Side-chain swaps in a minibinder against a Bacillota methylase

Target methylase sequence: MKWRQVFMSEPYNRKKAVEYAIRYGSHPNPEYVYYQGNDCTNFVSQCLRAGGAKNHYHPTHPWWYQNGKSSICWAVAASLYWYIRTVTQEKGFGIKAKTVSIKGDDLFNASIADLLEAGDIIQYRNNQNRIQHSAIITGFVSKGGIKEPLVSQHTFEAVNIPWRKNFKETIFHHIISIN

Starting binder sequence: MSEAIREYKELMKRGGRSYEEFISVLKKLYKDGNDPKYAAEVNKIIEEMVSQGSVTIEDVLKYSQ

Structure prediction before any mutation:
């Protein structure tokens, strides 16, 4: 008699993702390609990889890095967004998240703050409705009784800076699972 | 139907395709690509263009924002 083999889903290792982000937020990891002027999503994907996410050869939204090259969903903000949104609606393998969006940054509240943890992802949509930037939450500060995310990012390189940016929309991805 | 997807399909039927023609399609795919109905096919086309060397990932990064 064979037991039904359950697909093994490793939990997202938030500590390793955050340690990676802090270690390499100020300068690039030479083991990865660096996209001059446009490295923000490549960096966030490296953090997710450090947290245990594995290559996903999805038929329409592949997310992978290998041999000094990456897929579009690995490196491009809008494509990473659609990878997460697509895979979240599917069963099985991949990076899944609960996604919440707010206009600008003015509607951040306790409900959103309570959802978020270090290692979660923030993306930003510009006035042309394109997702232009990606960052990873690496810490929090208390402001008015509500925890406020701190992010680490590339383009520009920074560790533990405020999350608030002058964009049309802010998108929060609370990571549920990674494989 | 996305006009950019149609233009890509027409481009792939012709011989003598140039880098500039692929860049033109790439720009239109990002201009038209916010429609969730077409998001999967748009991404598949962009991944295909990069995989085939028709455009670079740096080109995609430049025009995706």
């Amino acid at each position: 008699m064979k037991w039904r083999q359950v697909f093994m889903s490793e939990p997202y290792n938030r500590k390793k993702a955050v340690e990676y982000a802090i270690r390499y937020g100020s300068h690039p990891n030479p083991e990865y390609v660096y996209y001059q002027g446009n490295d923000c999503t490549n960096f966030v994907s490296q953090c997710l990889r450090a947290g245990g996410a594995k290559n996903h050869y999805h038929p329409t939204h592949p997310w992978w890095y290998q041999n000094g090259k990456s897929s579009i969903c690995w490196a491009v903000a809008a494509s990473l967004y659609w990878y997460i949104r697509t895979v979240t609606q599917e069963k099985g393998f991949g990076i899944k998240a609960k996604t919440v969006s707010i206009k600008g940054d003015d509607l951040f509240n306790a409900s959103i703050a309570d959802l978020l943890e270090a290692g979660d992802i923030i993306q930003y949509r510009n006035n042309q409705n394109r997702i232009q930037h990606s960052a990873i939450i690496t810490g929090f500060v208390s402001k008015g009784g509500i925890k406020e995310p701190l992010v680490s990012q590339h383009t520009f390189e920074a560790v533990n800076i405020p999350w608030r940016k002058n964009f049309k929309e802010t998108i929060f991805h609370h990571i549920i699972s990674i494989n | 139907m996305s006009e950019a997807i149609r233009e890509y399909k027409e481009l792939m039927k012709r011989g003598g395709r140039s880098y500039e023609e692929f860049i033109s399609v790439l720009k239109k795919l990002y201009k038209d690509g916010n429609d969730p109905k077409y998001a999967a096919e748009v991404n598949k086309i962009i991944e295909e263009m990069v995989s085939q060397g028709s455009v670079t990932i740096e080109d995609v990064l430049k025009y995706s924002q």

Nothing here is measured in a laboratory: the structures are predicted, and each effect is judged from the computed interface.

1. In the starting binder, the first baseline, A39 rests on target W82, A40 on T60, and I57 on Y35, I72 and A75, while K44 grazes T60. What does A39L+A40P+K44R+I57L do? Result: The modelled interaction gets weaker. L57 trades target A75 for S70, and unchanged binder residues lose contacts with H61, I72 and C73. Proline at 40 may disturb helix 3, but no swap is tested alone.

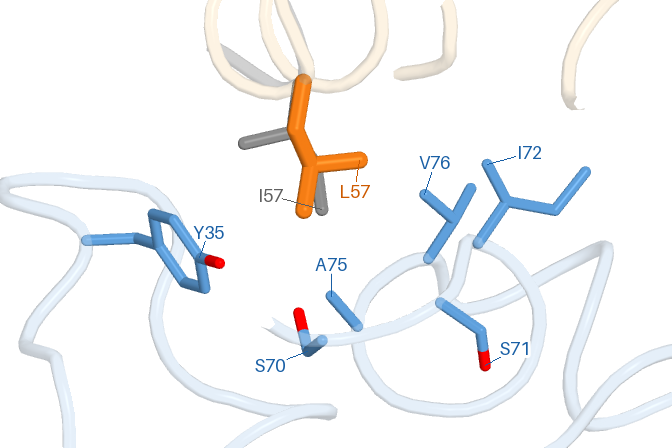
I57L near target Y35, S70, I72 and A75, with the old side chain gray, the new one orange and target residues blue. Throughout, dashed lines are the polar contacts of just the one model drawn; the text goes by what most predictions agree on, which may be fewer bonds.

2. Binder G33 has no steady contact, while E47 lies against target P62, S71 and I72 and hydrogen-bonds to the I72 and C73 backbones. How does G33I+E47Q fare? Result: It is predicted to strengthen binding and becomes the baseline. I33 meets target W82 through packing and a backbone hydrogen bond, and Q47 loses only the C73 bond. Added nonpolar contact, or removal of a charge beside I72, could explain the gain.

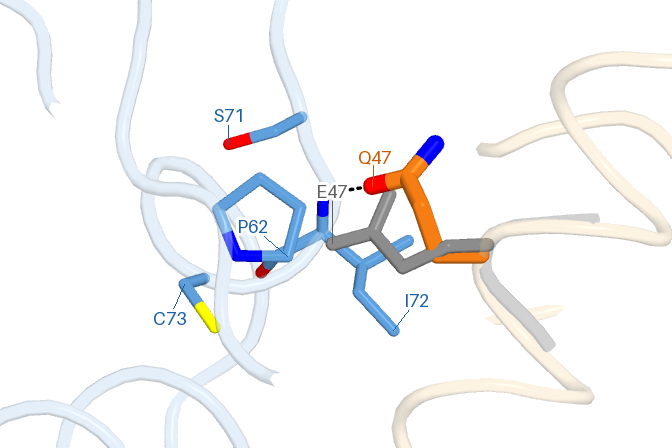
E47Q beside target P62, S71, I72 and C73.

3. What follows from A39G+A40V in helix 3, where A39 sits on target W82 and A40 now just brushes T60 and H61? Result: Predicted binding weakens. V40 reaches target H61 and W82, but G39 nearly lets go of W82. Glycine probably costs both packing and helix stability.

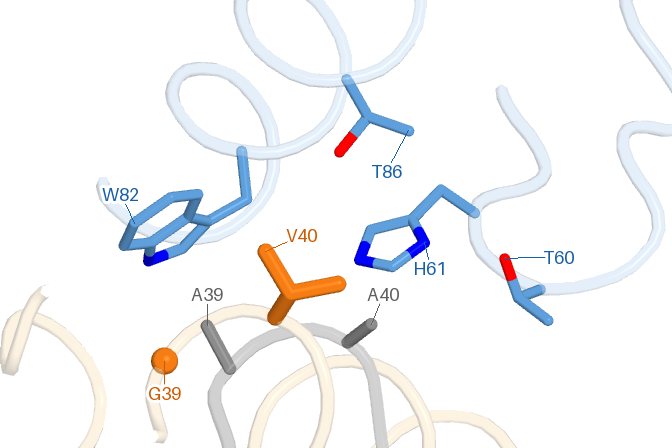
A39G+A40V with target T60, H61 and W82.

4. Binder N43 hydrogen-bonds to target S79 and the T60 backbone and touches H61 and I72, while the backbone of binder Y63 bonds to target R130. What is the effect of N43S+Y63D? Result: The pair is predicted to be damaging. D63 keeps its bond, and S43 retains T60 and H61 but loses S79 and I72. Serine may be too short to span this site.

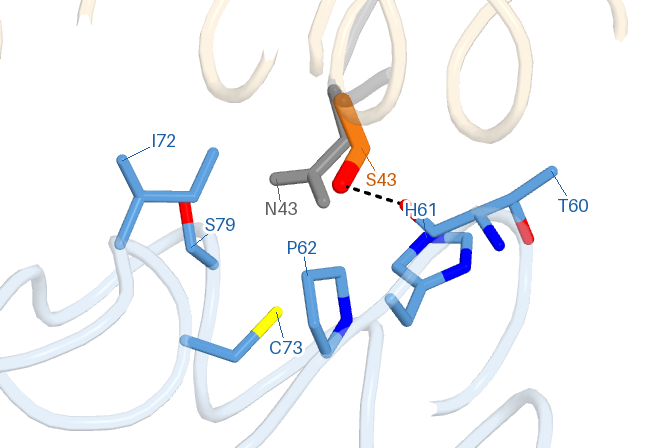
N43S among target T60, H61, I72 and S79.

5. Along helix 3, V42 has no steady partner, N43 bridges target T60 and S79, and I46 and Q47 lean on target I72. How does V42I+N43D+I46L+Q47E compare? Result: This variant is predicted to weaken binding. D43 bonds to target H61 and S79 but leaves T60 and I72, while L46 and E47 preserve the old contacts. Burying new negative charges close together may be the cost.

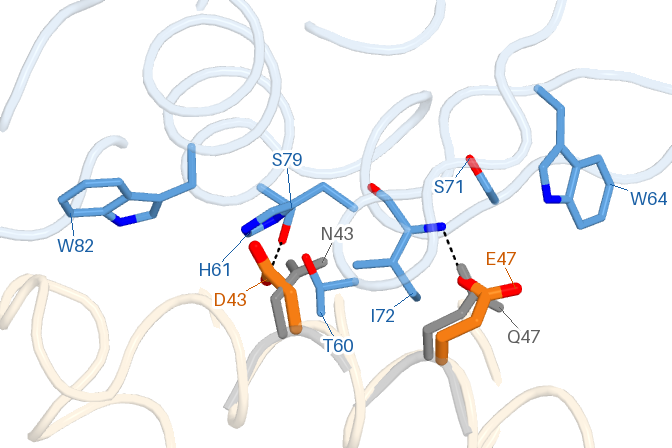
N43D+Q47E near target H61, S71, I72 and S79.

6. Binder V50 skims target I72, and the terminal Q65 hydrogen-bonds to target N38 and R130 and touches Q132. What happens with V50W+Q65Y? Result: The interaction gets weaker in the model. W50 spreads over target S70, S71 and I72, while Y65 keeps only Q132. Binder I33 and N43 also change partners, suggesting that the added bulk shifts the fit.

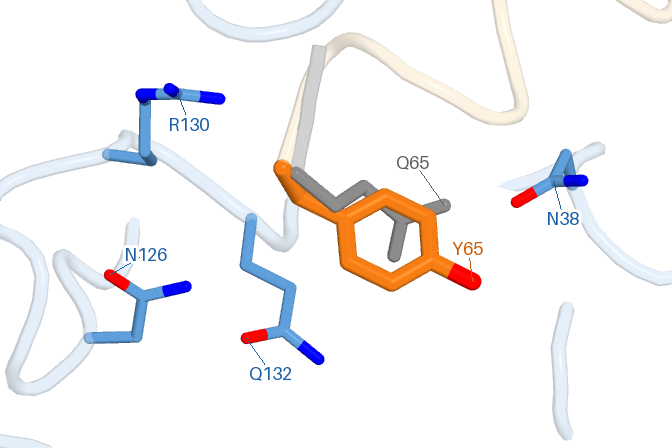
Q65Y with target N38, R130 and Q132.

7. Binder N43 sits between target T60 and S79, and S64 in helix 4 lightly touches target V76, R130 and I131. What comes of N43E+S64A? Result: It is predicted to be severely damaging. A64 makes the same faint contacts, while E43 holds target H61 and S79 but loses T60 and I72. A longer, charged side chain probably fits poorly here.

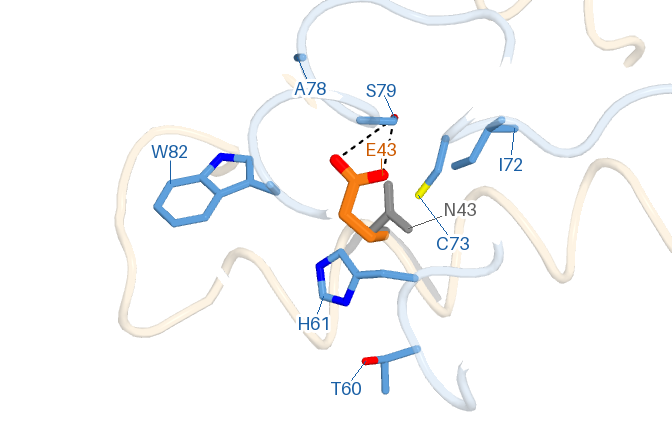
N43E among target T60, H61, I72 and S79.

8. Binder N34 hydrogen-bonds to target R125 and the N129 backbone, and binder I57 covers target Y35, I72 and A75. Does N34H+I57V change the prediction? Result: The swaps are predicted to be tolerated, with about equal binding, and are not kept. H34 loses R125 but settles against N129 and R130, while V57 retains only Y35. The gains may offset the losses.

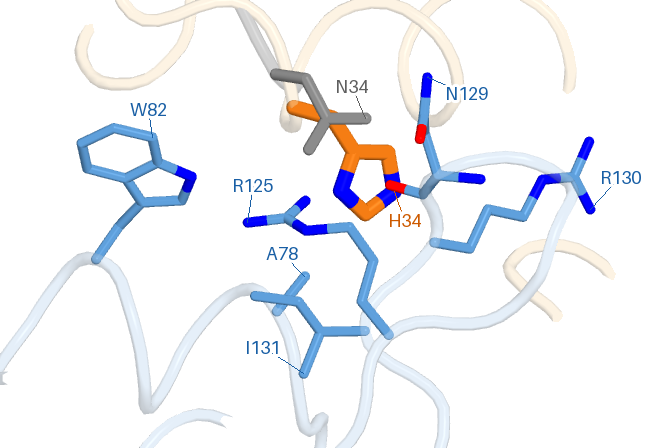
N34H beside target R125, N129 and R130.

9. What does N43T+I46L do, given that N43 bonds to target T60 and S79 and I46 rests on target I72? Result: Modelled binding weakens. L46 still meets I72, but T43 touches only target H61. The short, branched threonine seems unable to reproduce asparagine's hydrogen bonds.

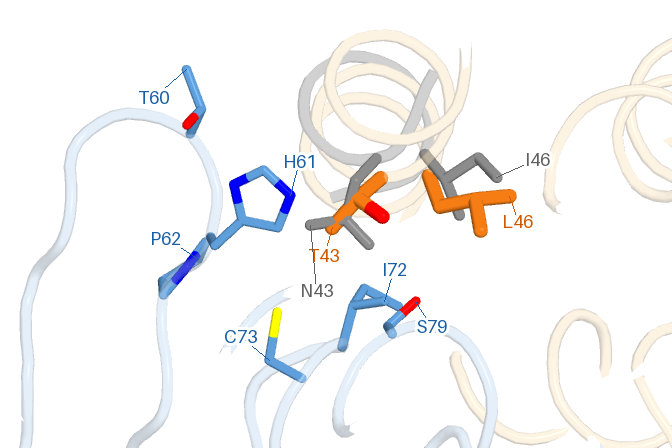
N43T+I46L with target T60, H61, I72 and S79.

10. Binder N43 links target T60 and S79, and binder Q47 lies along target P62, S71 and I72. How does N43Q+Q47E fare? Result: The modelled interaction gets much weaker. Q43 keeps the S79 bond and reaches target C73 but loses T60 and I72, and E47 loses S71. Glutamine preserves the amide, so its extra length is a likely problem, perhaps compounded by the charge at 47.

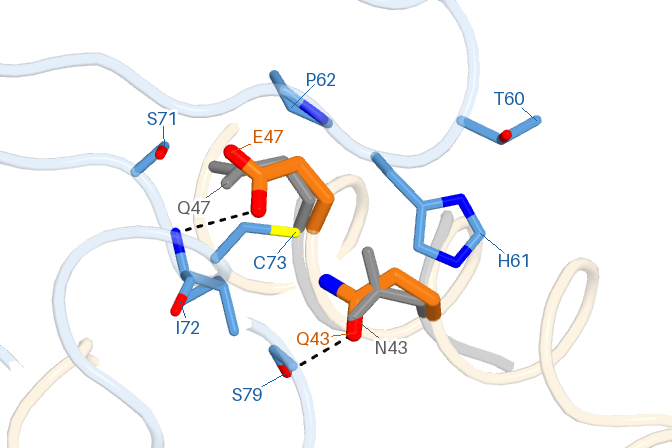
N43Q+Q47E near target H61, P62, I72, C73 and S79.

11. Binder Y30 only grazes target V76, S79 and R130, as binder A40 does T60 and H61. What is the effect of Y30D+A40H? Result: Predicted binding is essentially unchanged, and the baseline stands. D30 forms a salt bridge with target R130, and H40 touches target H61 and bonds to T86. Losses elsewhere, including binder N34's bond to R125, may cancel these additions.

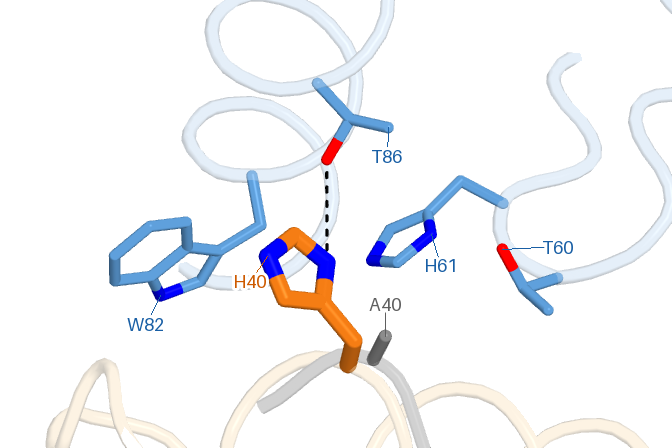
A40H beside target H61, W82 and T86.

12. Binder N43 makes polar contacts with target T60 and S79, and binder Y63 bonds to R130 through its own backbone. What happens with N43F+Y63F? Result: The pair is predicted to weaken binding greatly. F63 keeps its bond, while F43 presses against target H61, I72, A78, S79 and W82 without hydrogen bonding. Broad contact apparently cannot replace a compact polar fit.

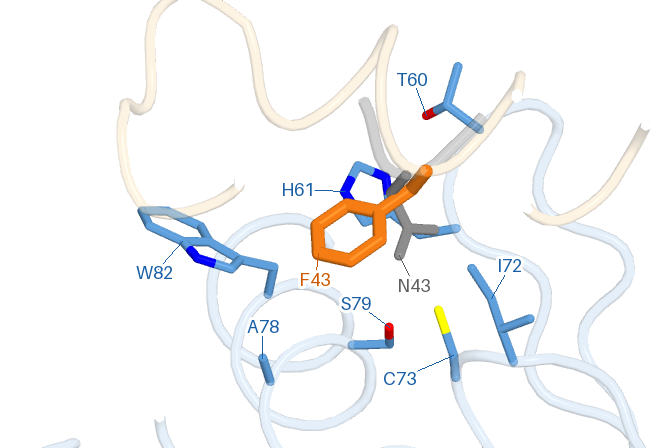
N43F among target H61, I72, A78, S79 and W82.

13. Binder K31 has no steady contact, A39 meets target W82, I46 meets I72, and I57 meets Y35, I72 and A75. How does K31D+A39P+I46L+I57M compare? Result: The modelled interaction gets stronger, and all four swaps enter the baseline. D31 forms a salt bridge with target R130, while the others keep their partners. Binder N43 now bonds to target H61 instead of T60. Charge pairing is a plausible reason, though subtler packing changes may contribute.

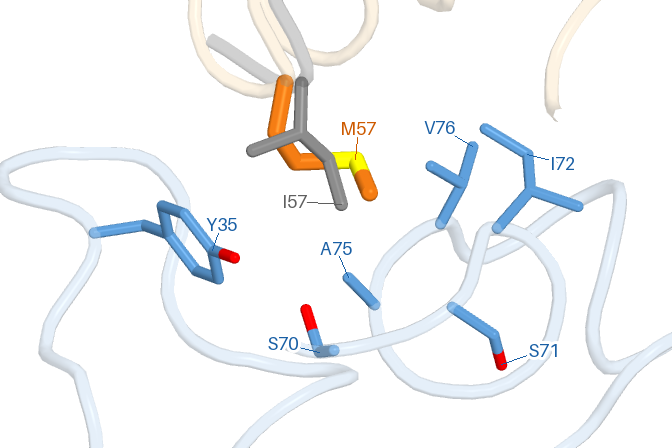
I57M with target Y35, I72 and A75.

14. In helix 4, K62 brushes target N38, and S64 skims target V76, R130 and I131. What follows from K62I+S64E? Result: The variant is predicted to be damaging. I62 stays marginal, while E64 rests on V76 and hydrogen-bonds to target A77 and R130. Binder Y63 loses its R130 bond and Q65 its contact with Q132, so the new interactions may displace the binder's tail.

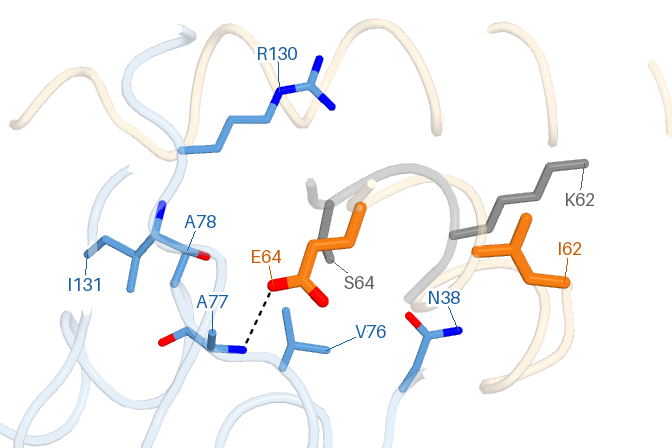
K62I+S64E near target N38, V76, A77 and R130.

15. Binder L46 lies on target I72 and E58 on Y35, while Y63 bonds to target R130 and S64 grazes it. What does L46W+E58S+Y63D+S64D do? Result: Binding is predicted to weaken sharply. The binder cannot be placed reliably, so contacts offer no explanation. Crowding by tryptophan beside I72 is one possibility.

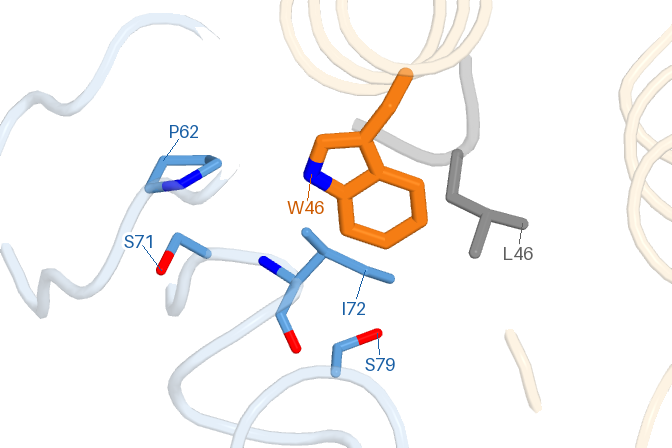
L46W, laid onto the baseline's pose, with target P62, S71, I72 and S79.

16. Binder Y30 now bonds through its backbone to target R130, and binder Q65 bonds to target N38 and R130 and touches Q132. How does Y30M+Q65I fare? Result: It is predicted to be advantageous and becomes the baseline. M30 only brushes R130, and I65 keeps just Q132. Hydrogen bonds disappear, so the contacts do not explain the gain.

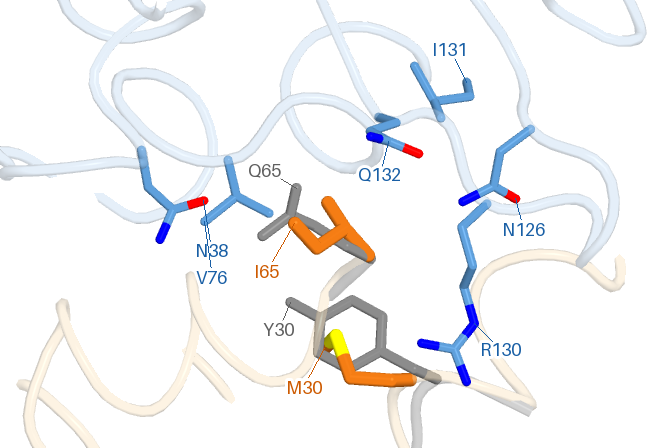
Y30M+Q65I beside target N38, R130 and Q132.

The best design is variant 16, which carries Y30M+K31D+G33I+A39P+I46L+E47Q+I57M+Q65I. It has a confidently modelled interface and is predicted to bind far more strongly than the start.

Final binder sequence: MSEAIREYKELMKRGGRSYEEFISVLKKLMDDINDPKYPAEVNKILQEMVSQGSVTMEDVLKYSI

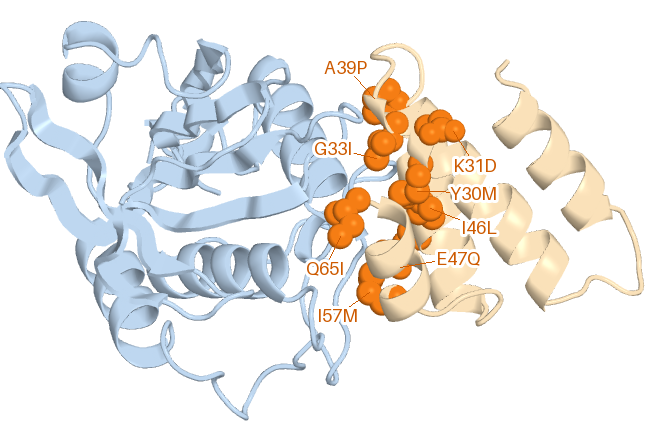
The final complex, with the target pale blue, the binder pale orange and side chains that differ from the start as orange spheres.

Against this target, the predictions favor a compact, neutral amide at binder position 43, hydrogen-bonded to target S79 and to H61 or T60. Every variant replacing this asparagine fares worse, most severely with the larger glutamate, glutamine and phenylalanine, although each also carries other swaps.

Around it, they favor moderately sized nonpolar side chains: binder I33, P36 and P39 near target W82 and A78, and binder L46, M57, V60 and L61 over the patch formed by target Y35, I72, A75 and V76. The preferred design also sets neutral Q47 against the backbone of target I72, N34 against that of target N129, and acidic D31 opposite target R130, with nonpolar M30 and I65 making little contact. The retained swaps arrive in groups, so their individual worth is uncertain.

The predictions argue against combinations that put glycine at binder position 39, proline at 40, tryptophan at 46 or 50, or acidic residues at 43, 47 or 64. Extra contacts alone are a poor guide to stronger predicted binding.